A tyrosine on one of the target's helices stands out in this binding site, where both antibody chains meet it. Beside it lies a hydrophobic patch, bordered by loops rich in acidic residues. The target is an ArsR family transcriptional regulator from Desulfovibrionales, and the binder is an antibody Fv, numbered sequentially along each chain. All structures here are predicted, and every binding outcome is computed from them rather than measured.

Target: MKTKPLKTRIVEVFKNGELLNARAIHEIVMYDYPSENYCCIKTIEDHLKSLKAVGILNEEGSYIDDDGKLVSTYRISEYGLDKLHKAS

Starting Fv: VH: QVQLVQSGAEVKKPGASVKVSCKASGYSLDGLSIHWVRQAPGQGLEWMGYITMRVDIIKYAQNFQDRVTMTRDTSISTAYMELSRLRSDDTAVYYCARQDLLLGINGMDYWGQGTTVTVSS VL: DIVMSQSPSSLSASVGDRVTITCKSSQSLYDSSVDKNRLAWYQQKPGKSPKLLIYWASRLHSGVPDRFSGSGSGTDFTLTISSLQPEDFATYYCQQSIILSTFGQGTKLEIK

Modelled complex:
Amino acid sequence: MKTKPLKTRIVEVFKNGELLNARAIHEIVMYDYPSENYCCIKTIEDHLKSLKAVGILNEEGSYIDDDGKLVSTYRISEYGLDKLHKAS
Amino acid sequence: QVQLVQSGAEVKKPGASVKVSCKASGYSLDGLSIHWVRQAPGQGLEWMGYITMRVDIIKYAQNFQDRVTMTRDTSISTAYMELSRLRSDDTAVYYCARQDLLLGINGMDYWGQGTTVTVSS
Amino acid sequence: DIVMSQSPSSLSASVGDRVTITCKSSQSLYDSSVDKNRLAWYQQKPGKSPKLLIYWASRLHSGVPDRFSGSGSGTDFTLTISSLQPEDFATYYCQQSIILSTFGQGTKLEIK
């Protein structure tokens, strides 16, 4: 019903251990966060970097996209999965 | 190489249900969504909804919300679309199509071969 | 719901002609989150599955000949074929993905 905070939702999106980047996450969540400047690529990237910094996500690769921008790719860590299970 | 192979043609009576399968083969299911699109004879394309293969996301077009169920089985890389309470105007070719969310493409870049569903009394 | 209107519904043209097909949406397709318009173009030949031509309004999909181009923003979009080839006679669809998804009704391109 009430949409969760975006950062919380992003962690849940990774719960099945899949490899994702900020563009994929935007596509996954955008219809649940309508009219949100909040859900822009920069905000999602900042959340991913923050989650990496605290050890919830691991960065597992990167590539240069069609716009010439470096895109980092992430997966939930074992620590992140453990945190997700305890929060449930 | 990514391929989408759909189940075979179906003939159904009004009031029945149909379940069409779509097997994705190639590589990782990460960031993969499967869209379902139908096309009645001589008509245009009609979007029905999508399901992500590994994330738990399903979205339905409003017209189909109360009759369509999309599921998947990741162990066999297969998505399903079930349409219930069939009517004669549900006669169409039903396509599955992928969107690879990791590539940043906002379109359906590979399509299944289509499954013909005929609803007749 | 977003209504997608294509124009014309059908047209006849000769090999070598320049062809323009338009697509108009009832609401803007601009997604500020990615700074792109969420509009795609597809080609479909009789008895075949649709084929992606253009995504993000103007990006050519891999393997699509560069005689195809897309332009436009907001509510008004154009698919152009610069020099029509025999294999281009098909039906063309636009698709929005800003509010779930909707296809235009299609434009049938026939040989003159």

In the starting model, the heavy chain covers the patch formed by target Val13, Leu20, Ala24 and Ile28. Heavy-chain Tyr50 and light-chain Leu100 lie against target Tyr31, while light-chain arginines pair with target Glu27, Asp66 and Asp67. Each mutant is built on and compared with the template, meaning the best design so far.

Heavy-chain V55Y+L102T with light-chain K36T is predicted to destabilize the complex severely. Tyr55 still touches target Val13 and Ile28 but loses Glu18. Thr102 lacks leucine's backbone hydrogen bonds to target Asn21 and Tyr63, and Thr36 gives up a salt bridge to target Asp67. Any of these losses could contribute.

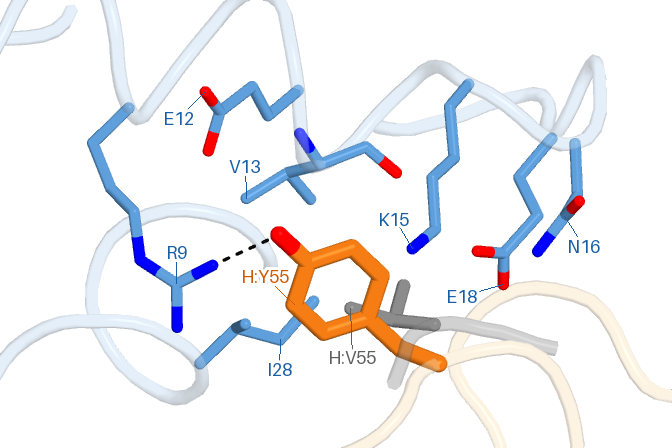
Heavy-chain V55Y near target Val13, Glu18 and Ile28, with the old side chain gray, the new one orange and target residues blue. In every panel, a dashed line is a polar contact in that particular model; some don't hold up in repeat predictions, and the text doesn't count them.

Heavy-chain D30V+V55M with light-chain I99F leaves predicted binding about the same. Met55 extends to target Leu20 but drops the backbone hydrogen bond to Glu18, while Val30 loses a hydrogen bond to target Leu19. Phe99, like isoleucine, only grazes target Tyr31. Gains and losses may cancel, and the template stays.

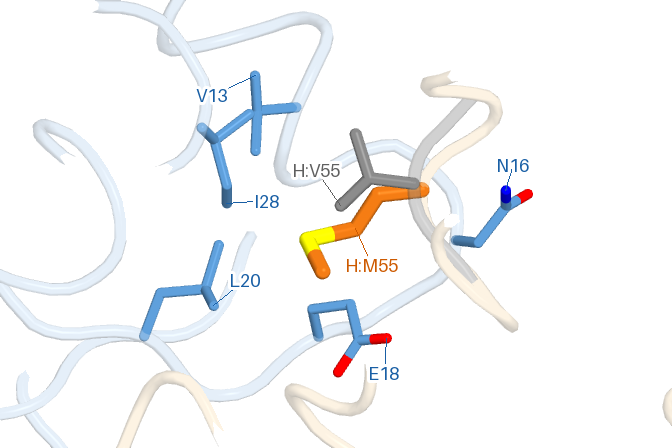
Heavy-chain V55M among target Val13, Glu18, Leu20 and Ile28.

Combining heavy-chain D56E with light-chain R59Y+L100V is also predicted to be neutral. Glu56 loses the salt bridge to target Lys15. Tyr59 replaces salt bridges with packing against target Asp66 and a hydrogen bond to Asp67, and Val100 keeps only its backbone bond to target Tyr31. These particular charge pairs appear replaceable.

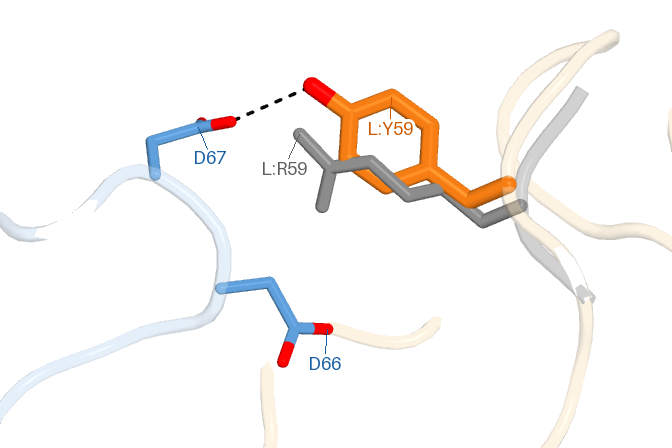
Light-chain R59Y beside target Asp66 and Asp67.

Heavy-chain I57V with light-chain I98R is predicted to improve binding. Ile98 hardly reached the target, whereas arginine forms a salt bridge with target Glu36, which also gains a hydrogen bond from light-chain Ser32. The smaller Val57 draws back from target Ile28. Engaging a new acidic residue is a plausible benefit, though neither mutation is tested alone. Both enter the template.

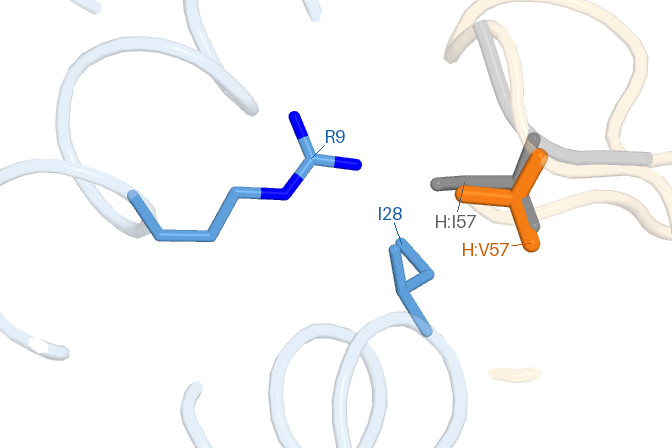
Heavy-chain I57V near target Arg9 and Ile28.

Next, heavy-chain R54G with light-chain V34Y+I99S is predicted to stabilize the complex. Tyr34 retains valine's contacts with target His26 and Ile41, reaches Arg23 and hydrogen-bonds to His26. A ring with a polar tip seems well suited to this partly polar surface. Gly54 sheds arginine's side-chain contacts but keeps the backbone bond to target Asn16, and Ser99 remains peripheral. All three are carried forward.

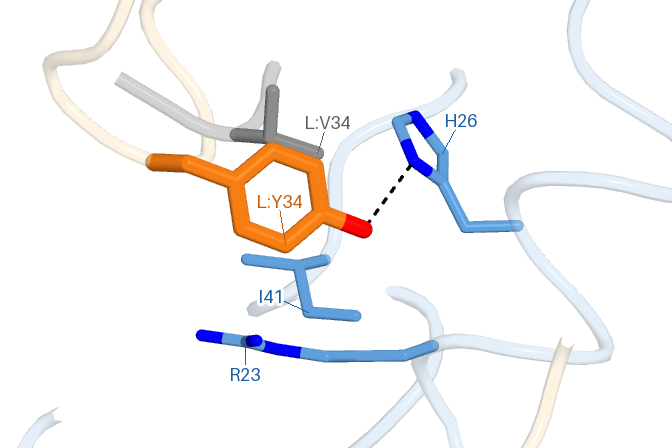
Light-chain V34Y with target Arg23, His26 and Ile41.

Heavy-chain L101P with light-chain S101F makes little difference to predicted stability. Proline stays against target Ala24 and Glu27 but no longer reaches Ile28, and heavy-chain Gln99 gains a hydrogen bond to Glu27. Phenylalanine meets target Tyr31, which serine did not, while light-chain Leu100 loses its backbone bond to that tyrosine. The pair is not kept.

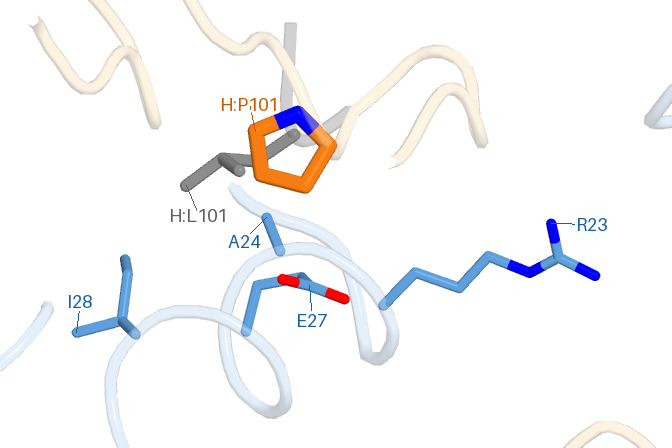
Heavy-chain L101P beside target Arg23, Ala24, Glu27 and Ile28.

With heavy-chain L103R and light-chain R98E, predicted binding is essentially unchanged. Position 103 makes only glancing contact either way. Glu98 replaces the salt bridge to target Glu36 with two neighboring negative charges, which would ordinarily be costly. The contacts do not explain this tolerance, and it cautions against crediting the earlier gain to that bridge alone.

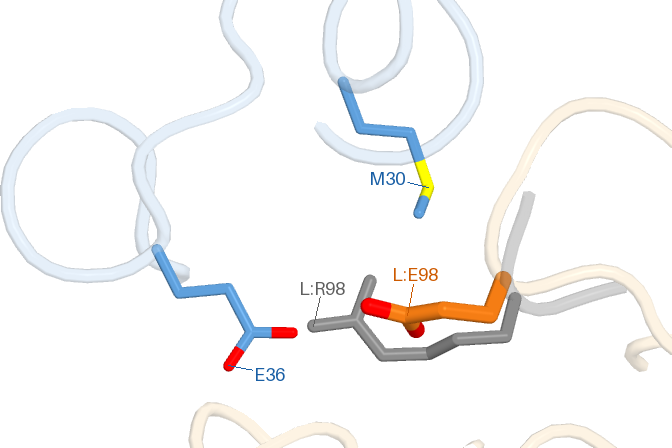
Light-chain R98E near target Met30 and Glu36.

Heavy-chain G54L+L101P with light-chain R98Y is predicted to impair binding greatly. Leu54 loses the backbone bond to target Asn16, and nearby heavy-chain residues lose theirs to Glu18. Tyr98 offers target Glu36 a hydrogen bond in place of a salt bridge, and Pro101 again lets go of target Ile28. Since that proline and the loss of the bridge were each tolerated before, suspicion falls on Leu54.

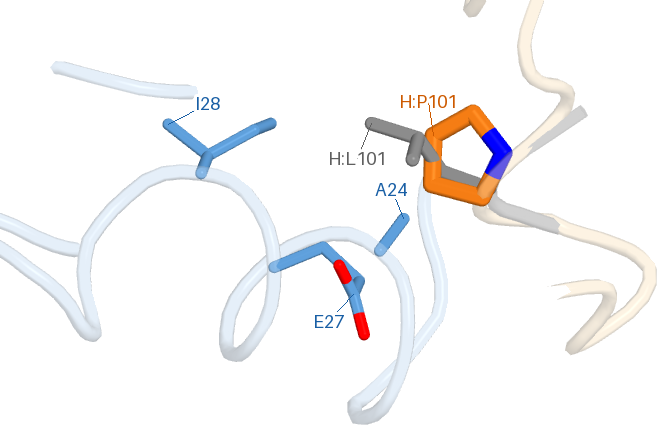
Heavy-chain L101P with target Ala24, Glu27 and Ile28.

Heavy-chain D30N with light-chain Y55N has no clear predicted effect. Asn30 removes a negative charge near target Glu18 and preserves the hydrogen bond to Leu19. Asn55 loses tyrosine's bond to target Asp66, perhaps offsetting that relief. Heavy-chain Val55 also loses its backbone bond to Glu18, so that bond looks dispensable.

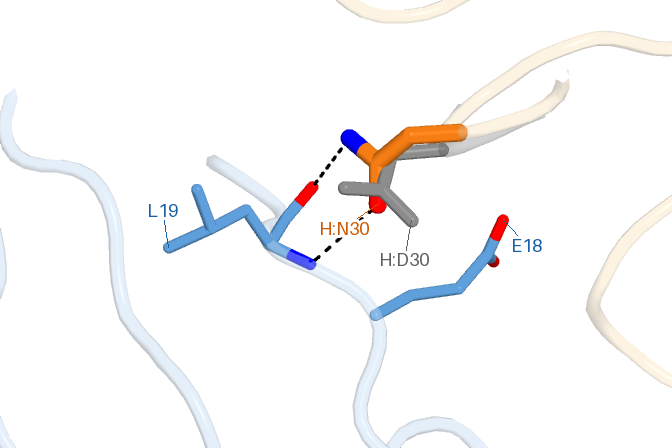
Heavy-chain D30N beside target Glu18 and Leu19.

For heavy-chain Y50V+L101R with light-chain R98N, the prediction is a strongly destabilized complex. Arg101 keeps leucine's contacts and adds a salt bridge and a hydrogen bond to target Glu27. However, Val50 no longer reaches target Tyr31, and Asn98 loses target Glu36. A new charge pair does not ensure a net gain, possibly because burying charge and losing aromatic contact both carry costs.

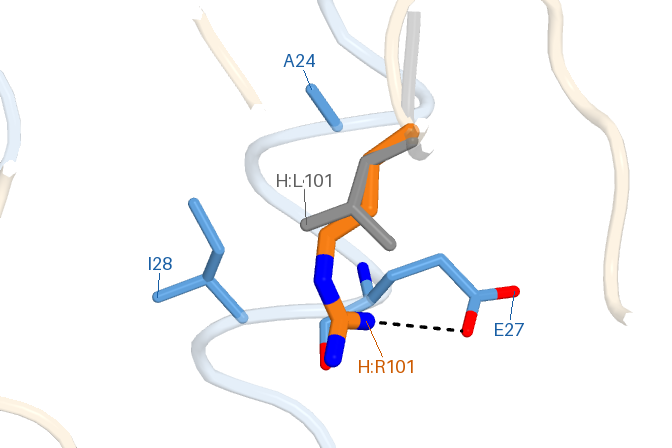
Heavy-chain L101R with target Ala24, Glu27 and Ile28.

Heavy-chain T52H+L101P with light-chain S101F is predicted to improve binding. His52 rests against target Ile28, which threonine only brushed, and heavy-chain Val55 gains contact with target Glu18 and Leu20. Pro101 and Phe101 make the same contacts as before. That pair was neutral on this same template, so T52H makes the difference in this setting, perhaps by covering Ile28 where proline withdraws. This mutant becomes the template.

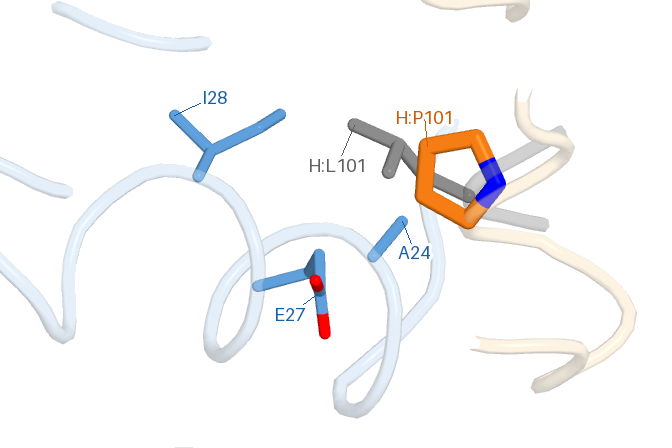
Heavy-chain L101P near target Ala24, Glu27 and Ile28.

Heavy-chain G54P+Q99S is predicted to impair binding sharply. Pro54 keeps the bond to target Asn16 and touches Glu18, but neighboring Val55 comes away from target Glu18, Leu20 and Ile28. Ser99 also lacks glutamine's hydrogen bond to target Glu27. Proline may distort the loop, although the two effects cannot be separated.

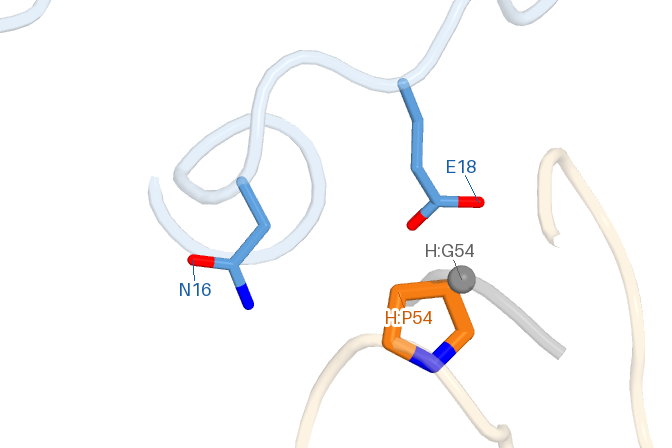
Heavy-chain G54P beside target Asn16 and Glu18.

After heavy-chain D30N+L103R+G104N, predicted stability holds level. Position 30 now has no lasting contact as either residue. Arg103 abandons target Tyr63, while Asn104 settles against target Arg23 as light-chain Tyr34 leaves it. The exchange appears even, and the template is retained.

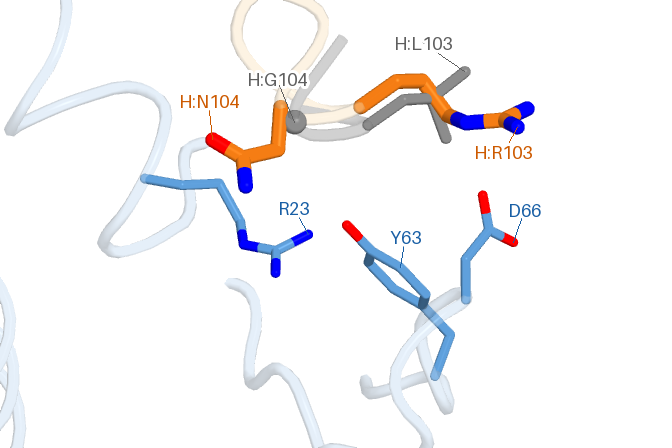
Heavy-chain L103R+G104N near target Arg23, Tyr63 and Asp66.

Heavy-chain H52Y+L103A with light-chain S32K is predicted neither to improve nor to impair binding. Tyr52 covers target Ile28 as histidine did, suggesting that either ring serves. Ala103 loses target Tyr63. Lys32 keeps the backbone bond to target Glu36, trading serine's side-chain bond there for packing and a hydrogen bond to Asn37.

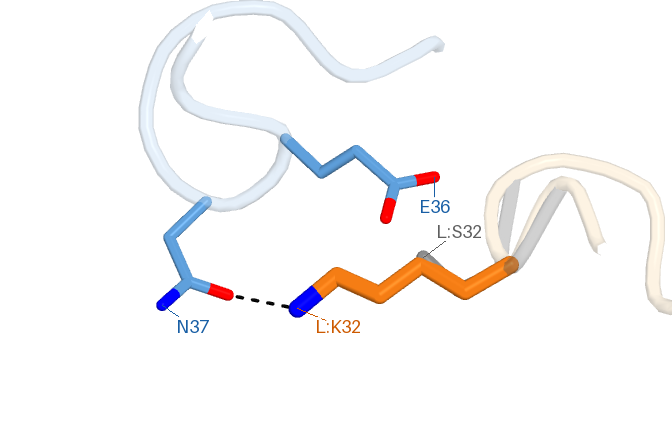
Light-chain S32K with target Glu36 and Asn37.

Heavy-chain G54L+L103R is predicted to destabilize the complex. Arg103 maintains contact with target Tyr63, and Leu54 keeps the bond to target Asn16 while touching Glu18. Yet heavy-chain Val55 again loses target Glu18 and Leu20. Because L103R appeared in neutral mutants, leucine at 54 is the likelier cause.

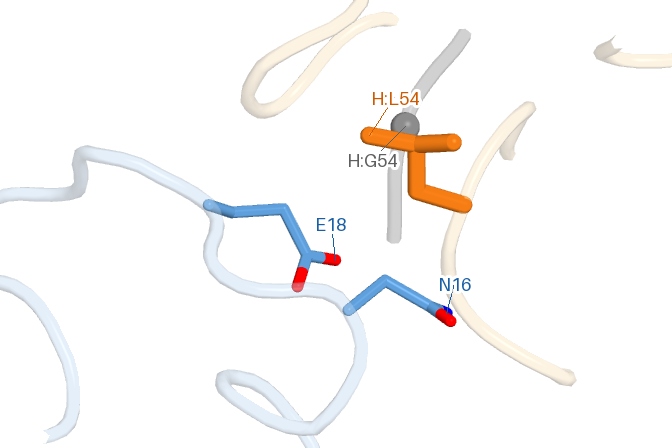
Heavy-chain G54L beside target Asn16 and Glu18.

The best design overall carries heavy-chain T52H+R54G+I57V+L101P and light-chain V34Y+I98R+I99S+S101F. It is predicted to bind far better than the starting Fv, and its interface is modelled with confidence.

Final Fv: VH: QVQLVQSGAEVKKPGASVKVSCKASGYSLDGLSIHWVRQAPGQGLEWMGYIHMGVDVIKYAQNFQDRVTMTRDTSISTAYMELSRLRSDDTAVYYCARQDPLLGINGMDYWGQGTTVTVSS VL: DIVMSQSPSSLSASVGDRVTITCKSSQSLYDSSYDKNRLAWYQQKPGKSPKLLIYWASRLHSGVPDRFSGSGSGTDFTLTISSLQPEDFATYYCQQSRSLFTFGQGTKLEIK

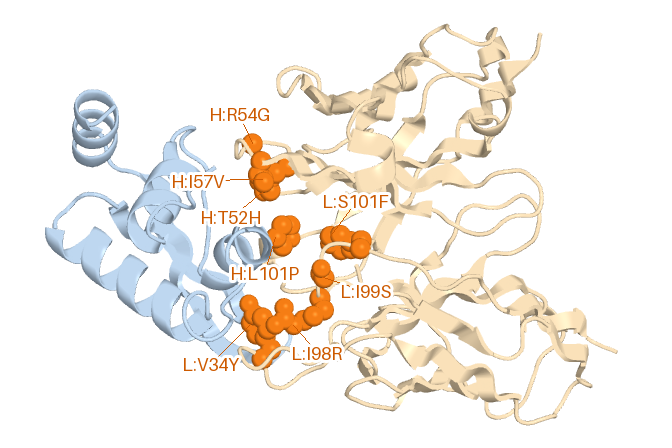
The final complex, with the target pale blue, the binder pale orange and side chains that differ from the start as orange spheres.

The predictions favor a binder that keeps the target's hydrophobic patch covered. On the heavy chain, that means a ring at 52 against target Ile28, valine or methionine at 55, and Leu102 over target Leu20 and Ala24 with its backbone bonds intact. Glycine is favored at 54, probably because it lets this loop sit close.

On the light chain, the favored design places Tyr34 against target His26 and Ile41, and Leu100 and Phe101 against target Tyr31. Arginines at 38, 59 and 98 face the target's acids, though the last two can be replaced in some combinations. Heavy-chain positions 30 and 103 appear permissive.

The clearest thing to avoid is leucine or proline at heavy-chain 54. Tyrosine at heavy-chain 55, arginine at heavy-chain 101, and smaller side chains at heavy-chain 50, 99 or 102 or light-chain 36 also deserve caution, although each is predicted to impair binding only as part of a combination.